The target was a UspA domain-containing protein.

Target sequence: MQKVLVPFDGSGNAKRALQYLVEFSRVYPDLEVHVLNVQTGPVTYGDYITGEMVEQMTTAALQKSAHVNNEAAVILQAANVHHQVHASTGEVVREVASAVKGLGCDTVVMGTRGMSNLSNLLLGSVASRVVHEVSVPVLLVK

Starting antibody Fv, with each chain numbered sequentially: VH: QVQLVQSGAEVKKPGASVKVSCKAFGYTFTDDGMHWVRQAPGQGLEWVGRINPSKGKTNYAQKFQGRVTMTRDTSISTAYMELSRLRSDDTAVYYCARGWVLTKAFDIWGQGTMVTVSS VL: DIQMTQSPSSVSASVGDRVTIACRASESINAIFNWYQQRPGKAPQLLIYATIFLQSGVPSRFSGSGSGTDFTLTINSLQPEDFATYYCQQRRGSLATFGGGTKLEIK

Here is the predicted structure of the unmutated complex.
Amino acid sequence: MQKVLVPFDGSGNAKRALQYLVEFSRVYPDLEVHVLNVQTGPVTYGDYITGEMVEQMTTAALQKSAHVNNEAAVILQAANVHHQVHASTGEVVREVASAVKGLGCDTVVMGTRGMSNLSNLLLGSVASRVVHEVSVPVLLVK
Amino acid sequence: QVQLVQSGAEVKKPGASVKVSCKAFGYTFTDDGMHWVRQAPGQGLEWVGRINPSKGKTNYAQKFQGRVTMTRDTSISTAYMELSRLRSDDTAVYYCARGWVLTKAFDIWGQGTMVTVSS
Amino acid sequence: DIQMTQSPSSVSASVGDRVTIACRASESINAIFNWYQQRPGKAPQLLIYATIFLQSGVPSRFSGSGSGTDFTLTINSLQPEDFATYYCQQRRGSLATFGGGTKLEIK
């Protein structure tokens, strides 16, 4: 585990996944953490979405992704963990799989659930689908 | 490979016009905005304007309103910038740059076209 | 029109130094901030988009930060290839505005 992708949505589960990697970095000082936040893009289907609306939605998505990624960066920087933050727009599982391949990550580390933590449900839908879709080991952190 | 290739250097007299071309390769020309940026010798970057290649809509920096016209030919994936009533302080390198819709940043730049205005 | 004030206009530093470049916008509502590097005789190249995201292929010694109207580019452990001119940029809608640039020179 040297180059790790962390899908990050700002949830408590996602933050615990980062904290686990902070501890792991004490044993593997060359650990490289890639944080990925995926935003849904503007809905461009149909004739009623204007170019101005697409521009505003794209700007808002980038600003939100920068805010969320900055939360991860603060944690990793405080621990002196080598890291890079990434944003993408699209479907989360597809973007995670694409980032694993494009960045050459050897592992995915993620929380078992995302921002929806109101119940004691099993594995969240994103985590379940990532386990099935990516070709590298997936480490799930409770 | 994504790239932008611009037309060659131009020497013009004051009062003339210049038209610089920018041909896109390796991506769908109509998907992203095309911007023009100039840089006078020893100076910083100055945004001139942009064109939406799909619909042809333009936005120009206020400084260039009335003197610049940006057009495109989608059949050959080429954008154009024409600057009229040239004066010596228009001497600069003119760049085209792709404004990628997903990042709002200029991720691909042409090589630049030197335009010299001298009497 | 949006004004971008970039400082310093030049800085001298040695290989291995940490350098910080600042950019201030007159306003930032609905805006995205980017950073570019320009080596002598070359076209500019994108370094950072949306304040903090490194463009593909950009070394991790580059980082961006900021909020509101105040933004910074930091280069940790300068390398010989980092001596260039750096520009901030604001995007708002279809518009773009560049800062005045910062020339980073070898000491």
């Amino acid at each position: 585990m040297q180059k790790v992708l962390v899908p990050f949505d700002g949830s408590g589960n996602a933050k615990r996944a980062l904290q686990y990697l902070v501890e792991f970095s004490r044993v593997y000082p060359d650990l490289e953490v890639h944080v990925l936040n995926v935003q849904t893009g503007p809905v461009t289907y149909g004739d009623y979405i204007t170019g101005e609306m697409v521009e505003q939605m794209t700007t808002a998505a980038l600003q939100k992704s920068a805010h969320v990624n900055n939360e991860a960066a603060v944690i990793l920087q405080a621990a002196n963990v080598h890291h890079q933050v990434h944003a993408s727009t699209g479907e989360v599982v597809r973007e995670v799989a694409s980032a694993v391949k494009g960045l050459g990550c050897d592992t995915v580390v993620m929380g078992t659930r995302g921002m929806s933590n109101l119940s004691n449900l099993l594995l969240g839908s994103v985590a379940s689908r990532v386990v099935h879709e990516v070709s590298v080991p997936v480490l799930l952190v409770k | 490979q994504v790239q932008l290739v611009q037309s060659g250097a131009e020497v013009k007299k004051p009062g003339a016009s210049v038209k610089v071309s920018c041909k896109a390769f390796g991506y769908t020309f109509t998907d992203d905005g095309m911007h023009w940026v100039r840089q006078a010798p020893g100076q910083g970057l100055e945004w001139v304007g942009r064109i939406n290649p799909s619909k042809g809509k333009t936005n120009y920096a206020q400084k260039f309103q009335g003197r610049v016209t940006m057009t495109r030919d989608t059949s050959i994936s080429t954008a154009y910038m024409e600057l009229s009533r040239l004066r010596s302080d228009d001497t600069a390198v003119y760049y085209c740059a792709r404004g990628w819709v997903l990042t709002k940043a200029f991720d691909i730049w042409g090589q630049g076209t030197m335009v010299t205005v001298s009497s | 029109d949006i004004q971008m004030t970039q400082s310093p206009s030049s800085v001298s530093a040695s290989v291995g130094d940490r350098v910080t470049i600042a950019c201030r916008a007159s306003e930032s509502i609905n805006a995205i901030f980017n950073w570019y590097q320009q080596r002598p005789g070359k076209a500019p190249q994108l370094l950072i988009y949306a304040t903090i995201f490194l463009q593909s292929g950009v070394p991790s010694r580059f980082s961006g930060s900021g909020s509101g109207t105040d933004f910074t580019l930091t280069i940790n452990s300068l390398q010989p290839e980092d001596f260039a001119t750096y520009y901030c940029q604001q995007r708002r809608g279809s518009l773009a505005t560049f800062g005045g640039g910062t020339k980073l020179e070898i000491k």

Nothing was measured in a laboratory; all structures and effects on binding were computed predictions.

## Design 1: heavy-chain L102Y and light-chain L95I

The first design made two substitutions in the starting Fv, which served as the initial reference: heavy-chain L102Y in CDR-H3 and light-chain L95I in CDR-L3. Heavy-chain Leu102 had only grazed target Thr58, Leu62 and Thr89, while light-chain Leu95 had no consistent contact with the target.

Think of this pair as a predicted upgrade to binding. Heavy-chain Tyr102 rested against target Thr89, and light-chain Ile95 still made no lasting contact. Elsewhere, heavy-chain Lys104 gained a hydrogen bond to target Thr58, and light-chain Tyr49 met target Leu62. The larger ring may have helped seat CDR-H3, but neither substitution was tried alone, so neither could take the credit. Both were carried forward in the new reference.

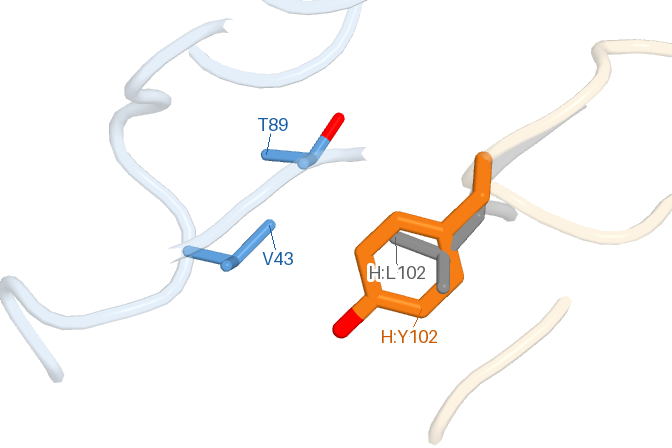
Heavy-chain L102Y is shown with the old side chain in gray, the new one in orange, and target Val43 and Thr89 in blue. These views use one predicted model apiece and draw its polar contacts as dashes; the discussion ignores those that don't recur across predictions.

## Design 2: light-chain F53I

Light-chain F53I exchanged an aromatic ring in CDR-L2 for a smaller, branched side chain. Phe53 had spanned two elements of the target, touching Ser65, Ala66 and Asn69 on a helix and Val85, His86 and Ala87 on a strand.

F53I was predicted to make the Fv a far looser binder than the reference. The variant could not be placed on the target with confidence. Isoleucine is also hydrophobic, so what it probably lacked was the reach and flat face needed to cover helix and strand together. The reference kept Phe53.

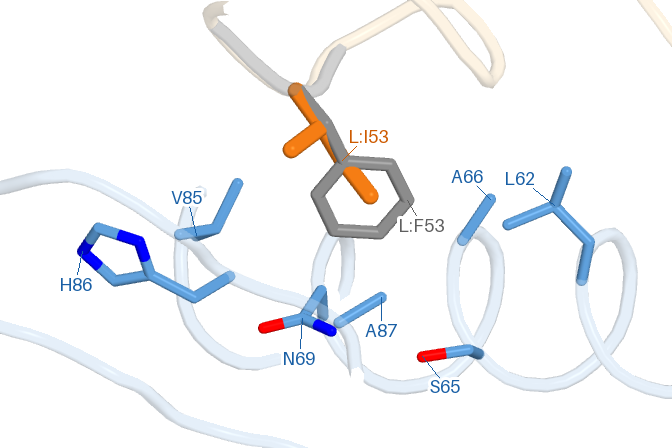
Light-chain F53I is overlaid on the reference pose, near target Ser65, Ala66, Asn69, Val85, His86 and Ala87.

## Design 3: light-chain A31F

Light-chain A31F added a phenyl ring to a small side chain in CDR-L1. Ala31 had engaged the target only through a backbone hydrogen bond to its Gln63.

Adding A31F was expected to make binding tighter. Phe31 gave up that hydrogen bond and lay against target Ala66, His67 and Asn70, probably burying helix surface that alanine could not reach. Light-chain Asn30 now made a backbone hydrogen bond to target Gln63, heavy-chain Val101 touched target Thr58, and heavy-chain Lys104 gained a hydrogen bond to target Thr59. In exchange, light-chain Ile32 lost contact with target Thr59, as did light-chain Phe53 with target Ser65. This design became the reference.

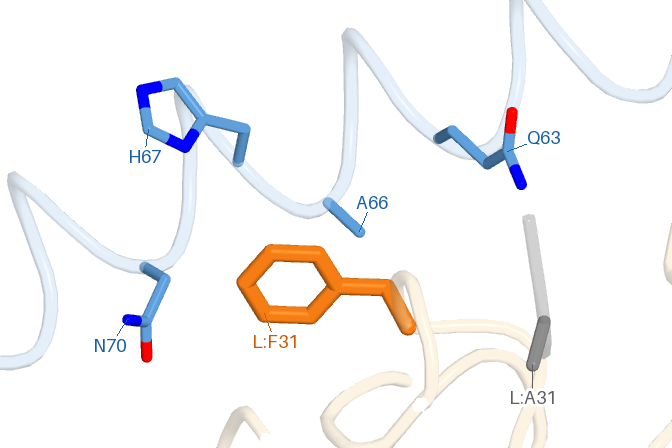
Light-chain A31F is shown beside target Gln63, Ala66, His67 and Asn70, with the previous binder overlaid on the new pose.

## Design 4: light-chain I32F

Light-chain I32F placed an aromatic ring at the next position in CDR-L1, where Ile32 had nestled against target Leu62 and Gln63.

For the I32F variant, the predicted strength of binding shrank sharply. No reliable arrangement of the complex emerged, leaving no new contacts to inspect. One plausible reading was that isoleucine already fitted closely against the helix, in a space that did not suit a different shape. The substitution was dropped.

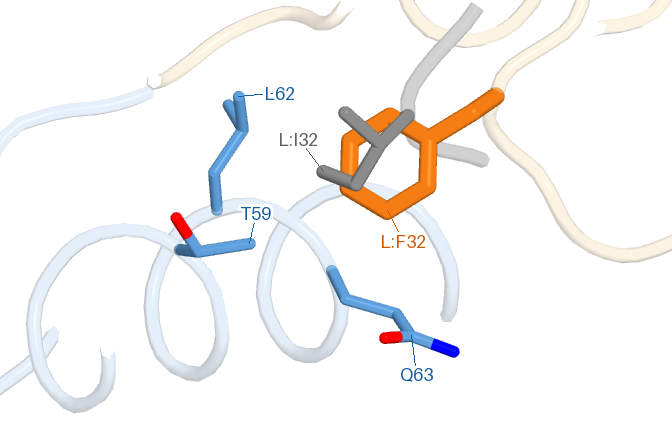
Light-chain I32F is shown with target Thr59, Leu62 and Gln63.

## Design 5: heavy-chain K104N and light-chain Y49M

This design combined heavy-chain K104N in CDR-H3 with light-chain Y49M in the framework. Heavy-chain Lys104 had hydrogen-bonded to target Thr58, Thr59 and the backbone of Glu55, while lying along both threonines and Leu62. Light-chain Tyr49 had also leaned on target Leu62.

When the pair was modeled, the complex was severely destabilized, and its geometry became uncertain. Asparagine is shorter than lysine and uncharged, so it may have failed to reach the same partners, while flexible methionine may have covered target Leu62 less well than a ring. Either change, or both, could have been responsible, and neither was kept.

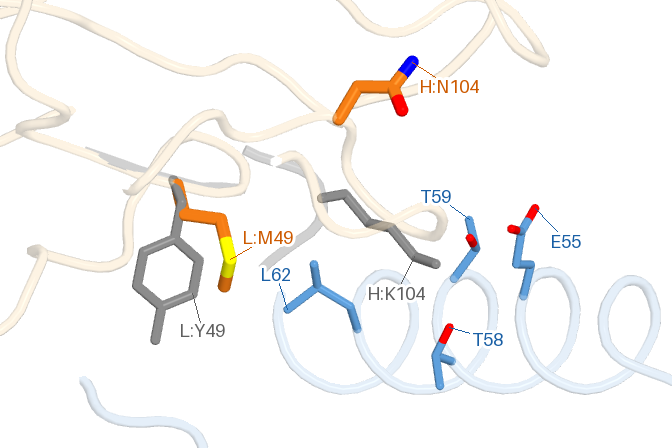
Heavy-chain K104N and light-chain Y49M are overlaid on the reference pose, with target Glu55, Thr58, Thr59 and Leu62.

## Design 6: heavy-chain V101P

Heavy-chain V101P put proline into CDR-H3, where Val101 had rested on target Thr58.

Owing to V101P, the modeled complex weakened greatly, and no dependable binding position was found. Proline is close to valine in size, but it restricts the backbone and removes an amide hydrogen. It may therefore have disturbed the loop that also presented heavy-chain Lys104. Val101 stayed in the reference.

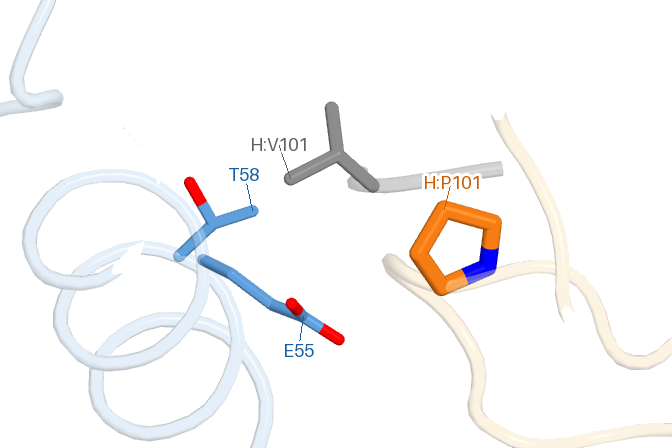
Heavy-chain V101P is shown near target Glu55 and Thr58.

## Design 7: light-chain I32L

Light-chain I32L preserved the size and hydrophobicity of Ile32, which had touched target Leu62 and Gln63, but moved its branch one carbon farther from the backbone.

Think of I32L as a major downgrade to predicted binding. The Fv had no convincing placement on the target. Because leucine and isoleucine are isomers, the result suggested that this position depended on side-chain shape as well as nonpolar bulk. The reference was unchanged.

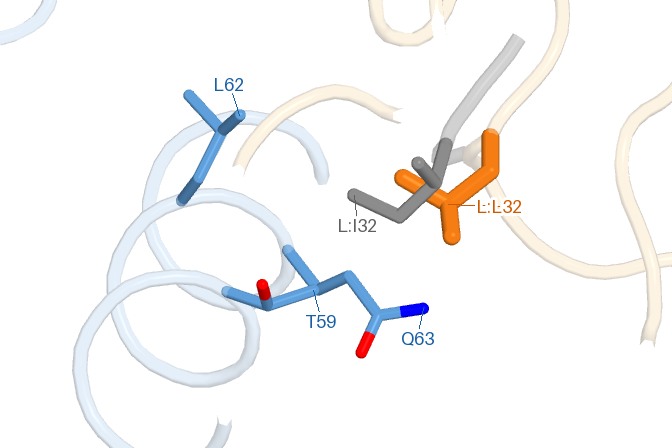
Light-chain I32L is shown beside target Thr59, Leu62 and Gln63.

## Design 8: heavy-chain V101Y

Heavy-chain V101Y replaced the compact valine that had touched target Thr58 with a large ring bearing a hydroxyl group.

By prediction, V101Y made the Fv a much looser binder than the reference. Tyr101 still touched target Thr58, heavy-chain Tyr102 picked up contacts with target Thr58 and Thr89, and light-chain Ile32 reached target Thr59. However, heavy-chain Lys104 lost its hydrogen bonds to target Thr58 and Thr59, along with its packing against the latter. The loop seemed to have accommodated tyrosine at the expense of more valuable polar contacts. The substitution was not retained.

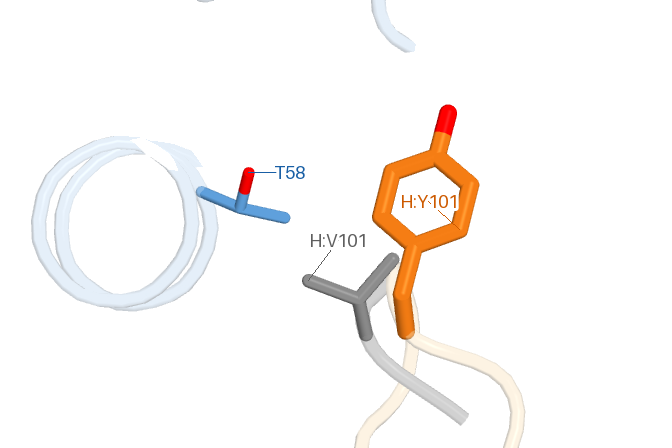
Heavy-chain V101Y is shown with target Thr58.

## Design 9: light-chain I32V

Light-chain I32V kept the branch next to the backbone but trimmed one carbon from the side chain that had met target Leu62 and Gln63.

Adding I32V was expected to make binding far weaker. The resulting complex was too uncertain for its contacts to be read. With a larger residue, an isomer and now a smaller residue all disfavored, the position appeared to need both the length and the branching of isoleucine, which was kept.

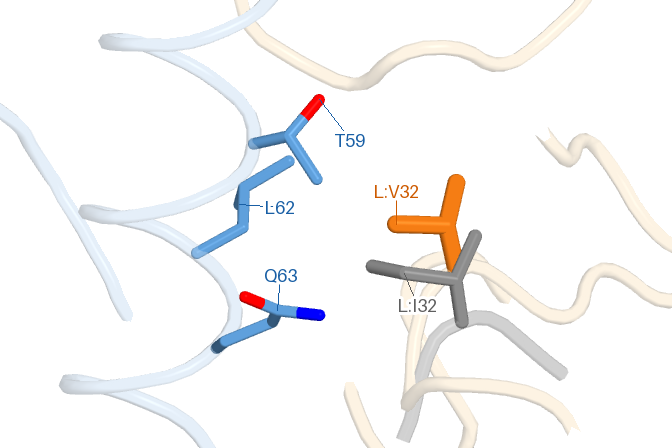
Light-chain I32V is shown near target Thr59, Leu62 and Gln63.

## Design 10: light-chain N30V

Light-chain N30V swapped a polar amide in CDR-L1 for a branched hydrocarbon. Asn30 had lain against target Gln63 and made a backbone hydrogen bond to it.

For the N30V variant, the computed strength of binding fell steeply, and no trustworthy bound structure was obtained. Even a backbone bond can depend on the side chain, since asparagine tolerates loop conformations that valine resists. A change in loop shape or the loss of a polar neighbor for target Gln63 could have explained the result. The reference retained Asn30.

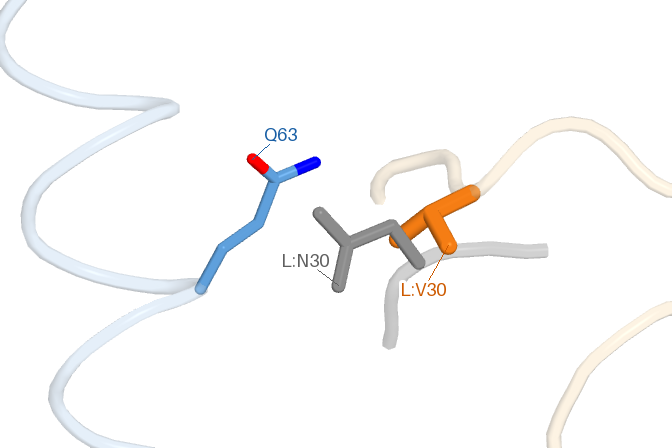
Light-chain N30V is shown beside target Gln63.

## Design 11: heavy-chain K104R and light-chain I52V

Heavy-chain K104R kept a positive charge in CDR-H3, and light-chain I52V shortened a side chain in CDR-L2. The lysine had engaged target Glu55, Thr58, Thr59 and Leu62, while the isoleucine had sat among target Ala66, Asn69, Asn70 and Val85.

When these substitutions were modeled, the complex was strongly destabilized, and the Fv shifted on the target. Heavy-chain Arg104 lay against target Glu55, formed a salt bridge with it and hydrogen-bonded to target Thr59, but light-chain Val52 only brushed target Ala66. Heavy-chain Val101 traded its packing on target Thr58 for a backbone hydrogen bond, heavy-chain Tyr102 met target Pro42 and Thr89, and light-chain Asn30 let go of target Gln63.

The new heavy-chain contacts apparently did not repay the losses, although the effects of the two substitutions could not be separated. Both were discarded.

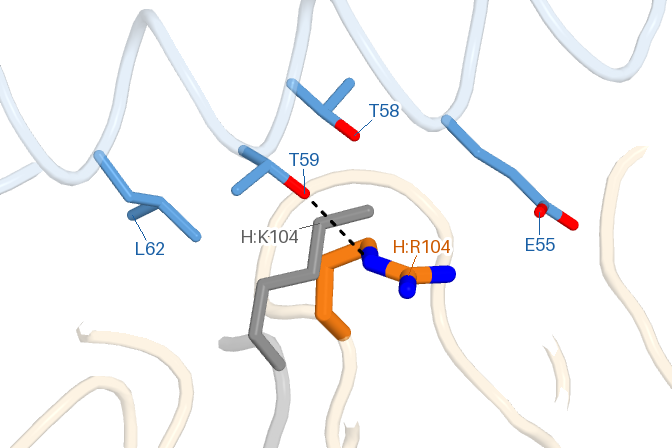
Heavy-chain K104R is shown with target Glu55, Thr58, Thr59 and Leu62.

## Design 12: light-chain I52A

Light-chain I52A left a methyl group where Ile52 had contacted Ala66, Asn69 and Asn70 on the target's helix and Val85 on its strand.

Owing to I52A, the predicted complex weakened drastically, with no well-defined binding position. Alanine was probably too short to fill the space between helix and strand. This was consistent with the sparse contact of valine in the preceding design, though it did not prove that valine had caused that decline. Ile52 was kept.

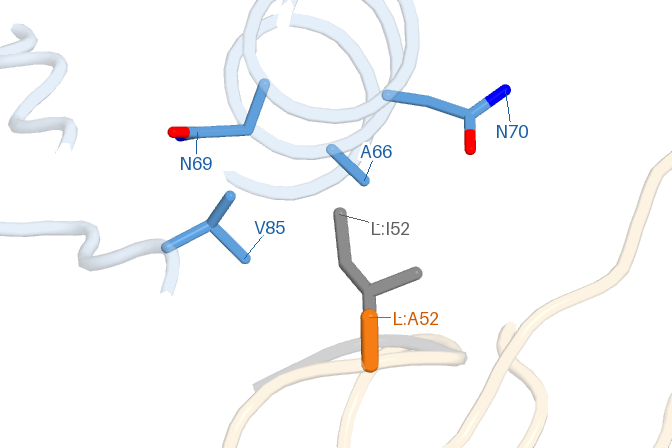
Light-chain I52A is overlaid on the reference pose, beside target Ala66, Asn69, Asn70 and Val85.

## Design 13: light-chain F31H

Light-chain F31H introduced a smaller, more polar ring where Phe31 had covered target Ala66, His67 and Asn70.

Think of F31H as a large predicted downgrade to binding. His31 left that patch and made a backbone hydrogen bond to target Gln63, as alanine had. Light-chain Asn30 lost its hold on that glutamine, and heavy-chain Lys104 lost its hydrogen bond to target Thr59. Contacts gained by heavy-chain Tyr102 with target Thr89 and by light-chain Ile32 with target Thr59 did not appear to compensate. Aromaticity alone seemed insufficient, and the reference kept the larger, nonpolar ring.

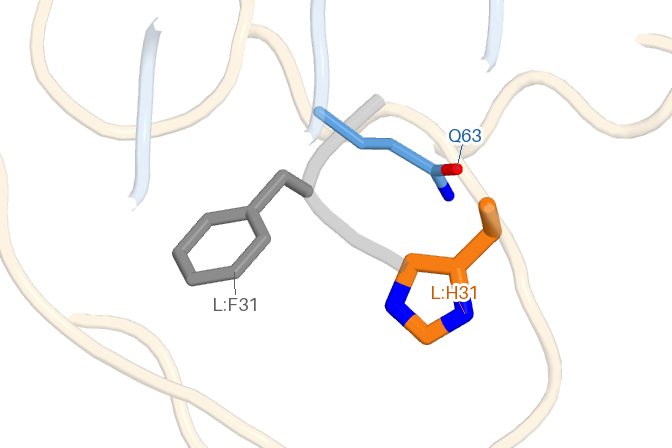
Light-chain F31H is shown with target Gln63, with the reference binder overlaid on the new pose.

## Design 14: light-chain F31N

Light-chain F31N replaced the same ring, which had lain on target Ala66, His67 and Asn70, with an amide able to donate and accept hydrogen bonds.

For the F31N variant, the expected strength of binding shrank greatly. Asn31 merely skimmed target Gln63, and light-chain Asn30 no longer packed against that residue. Like alanine and histidine, asparagine left the helix patch uncovered, supporting the inference that phenylalanine helped by burying it. The substitution was set aside.

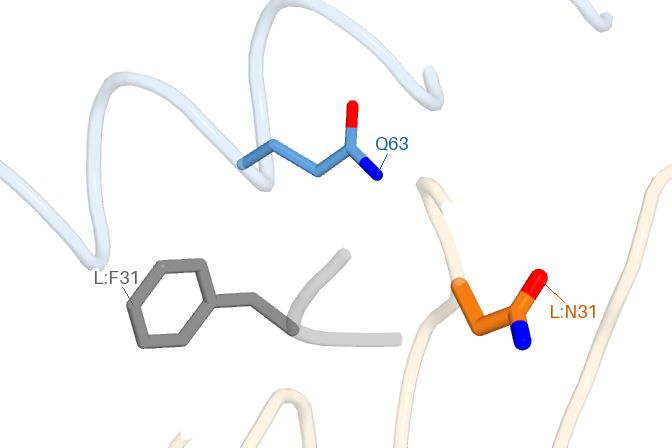
Light-chain F31N is shown near target Gln63, with the reference binder overlaid on the new pose.

## Design 15: heavy-chain V101N

Heavy-chain V101N placed a polar side chain of similar size where Val101 had contacted target Thr58.

When V101N was modeled, the complex was heavily destabilized. Asn101 lay against target Glu55 instead. Heavy-chain Lys104 also packed there, but lost its hydrogen bonds to target Thr58, Thr59 and the Glu55 backbone, while light-chain Ile32 gained contact with target Thr59. As with V101Y, the decline accompanied lost lysine hydrogen bonds, suggesting that valine helped position the loop. The reference remained as it was.

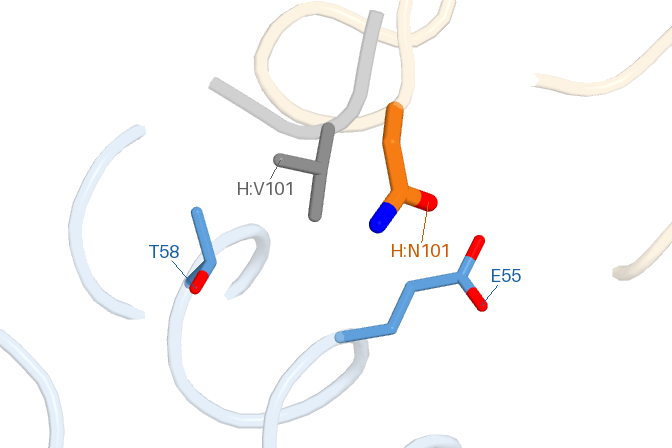
Heavy-chain V101N is shown beside target Glu55 and Thr58.

## The best-ranked design

Design 3 ranked highest, carrying heavy-chain L102Y with light-chain A31F and L95I. It was predicted to bind far better than the starting Fv, with moderate confidence in the modeled interface.

Final sequence: VH: QVQLVQSGAEVKKPGASVKVSCKAFGYTFTDDGMHWVRQAPGQGLEWVGRINPSKGKTNYAQKFQGRVTMTRDTSISTAYMELSRLRSDDTAVYYCARGWVYTKAFDIWGQGTMVTVSS VL: DIQMTQSPSSVSASVGDRVTIACRASESINFIFNWYQQRPGKAPQLLIYATIFLQSGVPSRFSGSGSGTDFTLTINSLQPEDFATYYCQQRRGSIATFGGGTKLEIK

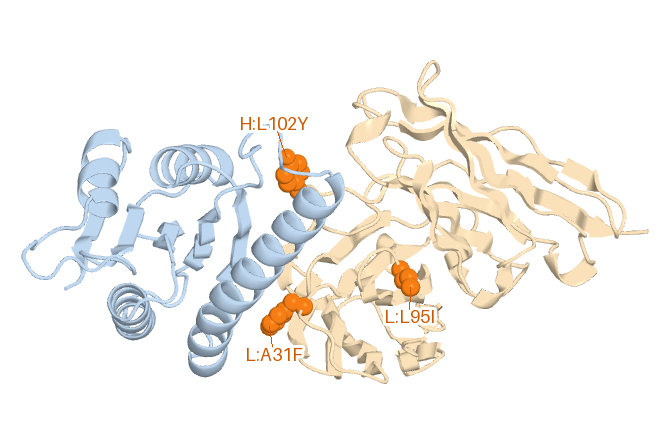
The whole final complex is shown with the target in pale blue, the binder in pale orange, and side chains that differ from the start as orange spheres.

## What the predictions favored

The predictions favored polar contacts around target Glu55, Thr58 and Thr59. Heavy-chain Lys104 supplied hydrogen bonds from a long, flexible side chain, supported by compact, nonpolar heavy-chain Val101. Heavy-chain Arg50 in CDR-H2, which was never varied, formed a salt bridge with target Glu55. Heavy-chain Tyr102 and light-chain Ile95 were favored as a pair, but neither made a steady contact in the final interface, so their roles remained unclear.

Farther along the helix, the predictions favored closely fitted packing by the light chain. Its Ile32, Tyr49 and Ala50 gathered around target Leu62, and its Asn30 held target Gln63. A large nonpolar ring at light-chain position 31 covered target Ala66, His67 and Asn70, while branched light-chain Ile52 and aromatic Phe53 bridged the helix and the strand around target Val85.

The changes to avoid were smaller or more polar residues at light-chain position 31, smaller ones at 52 and 53, valine at 30, and even close relatives of isoleucine at 32. In the heavy chain, proline, tyrosine and asparagine were disfavored at 101, as were both paired designs that replaced Lys104. Added contacts elsewhere did not improve predicted binding when that lysine's hydrogen bonds or the light chain's close packing were lost.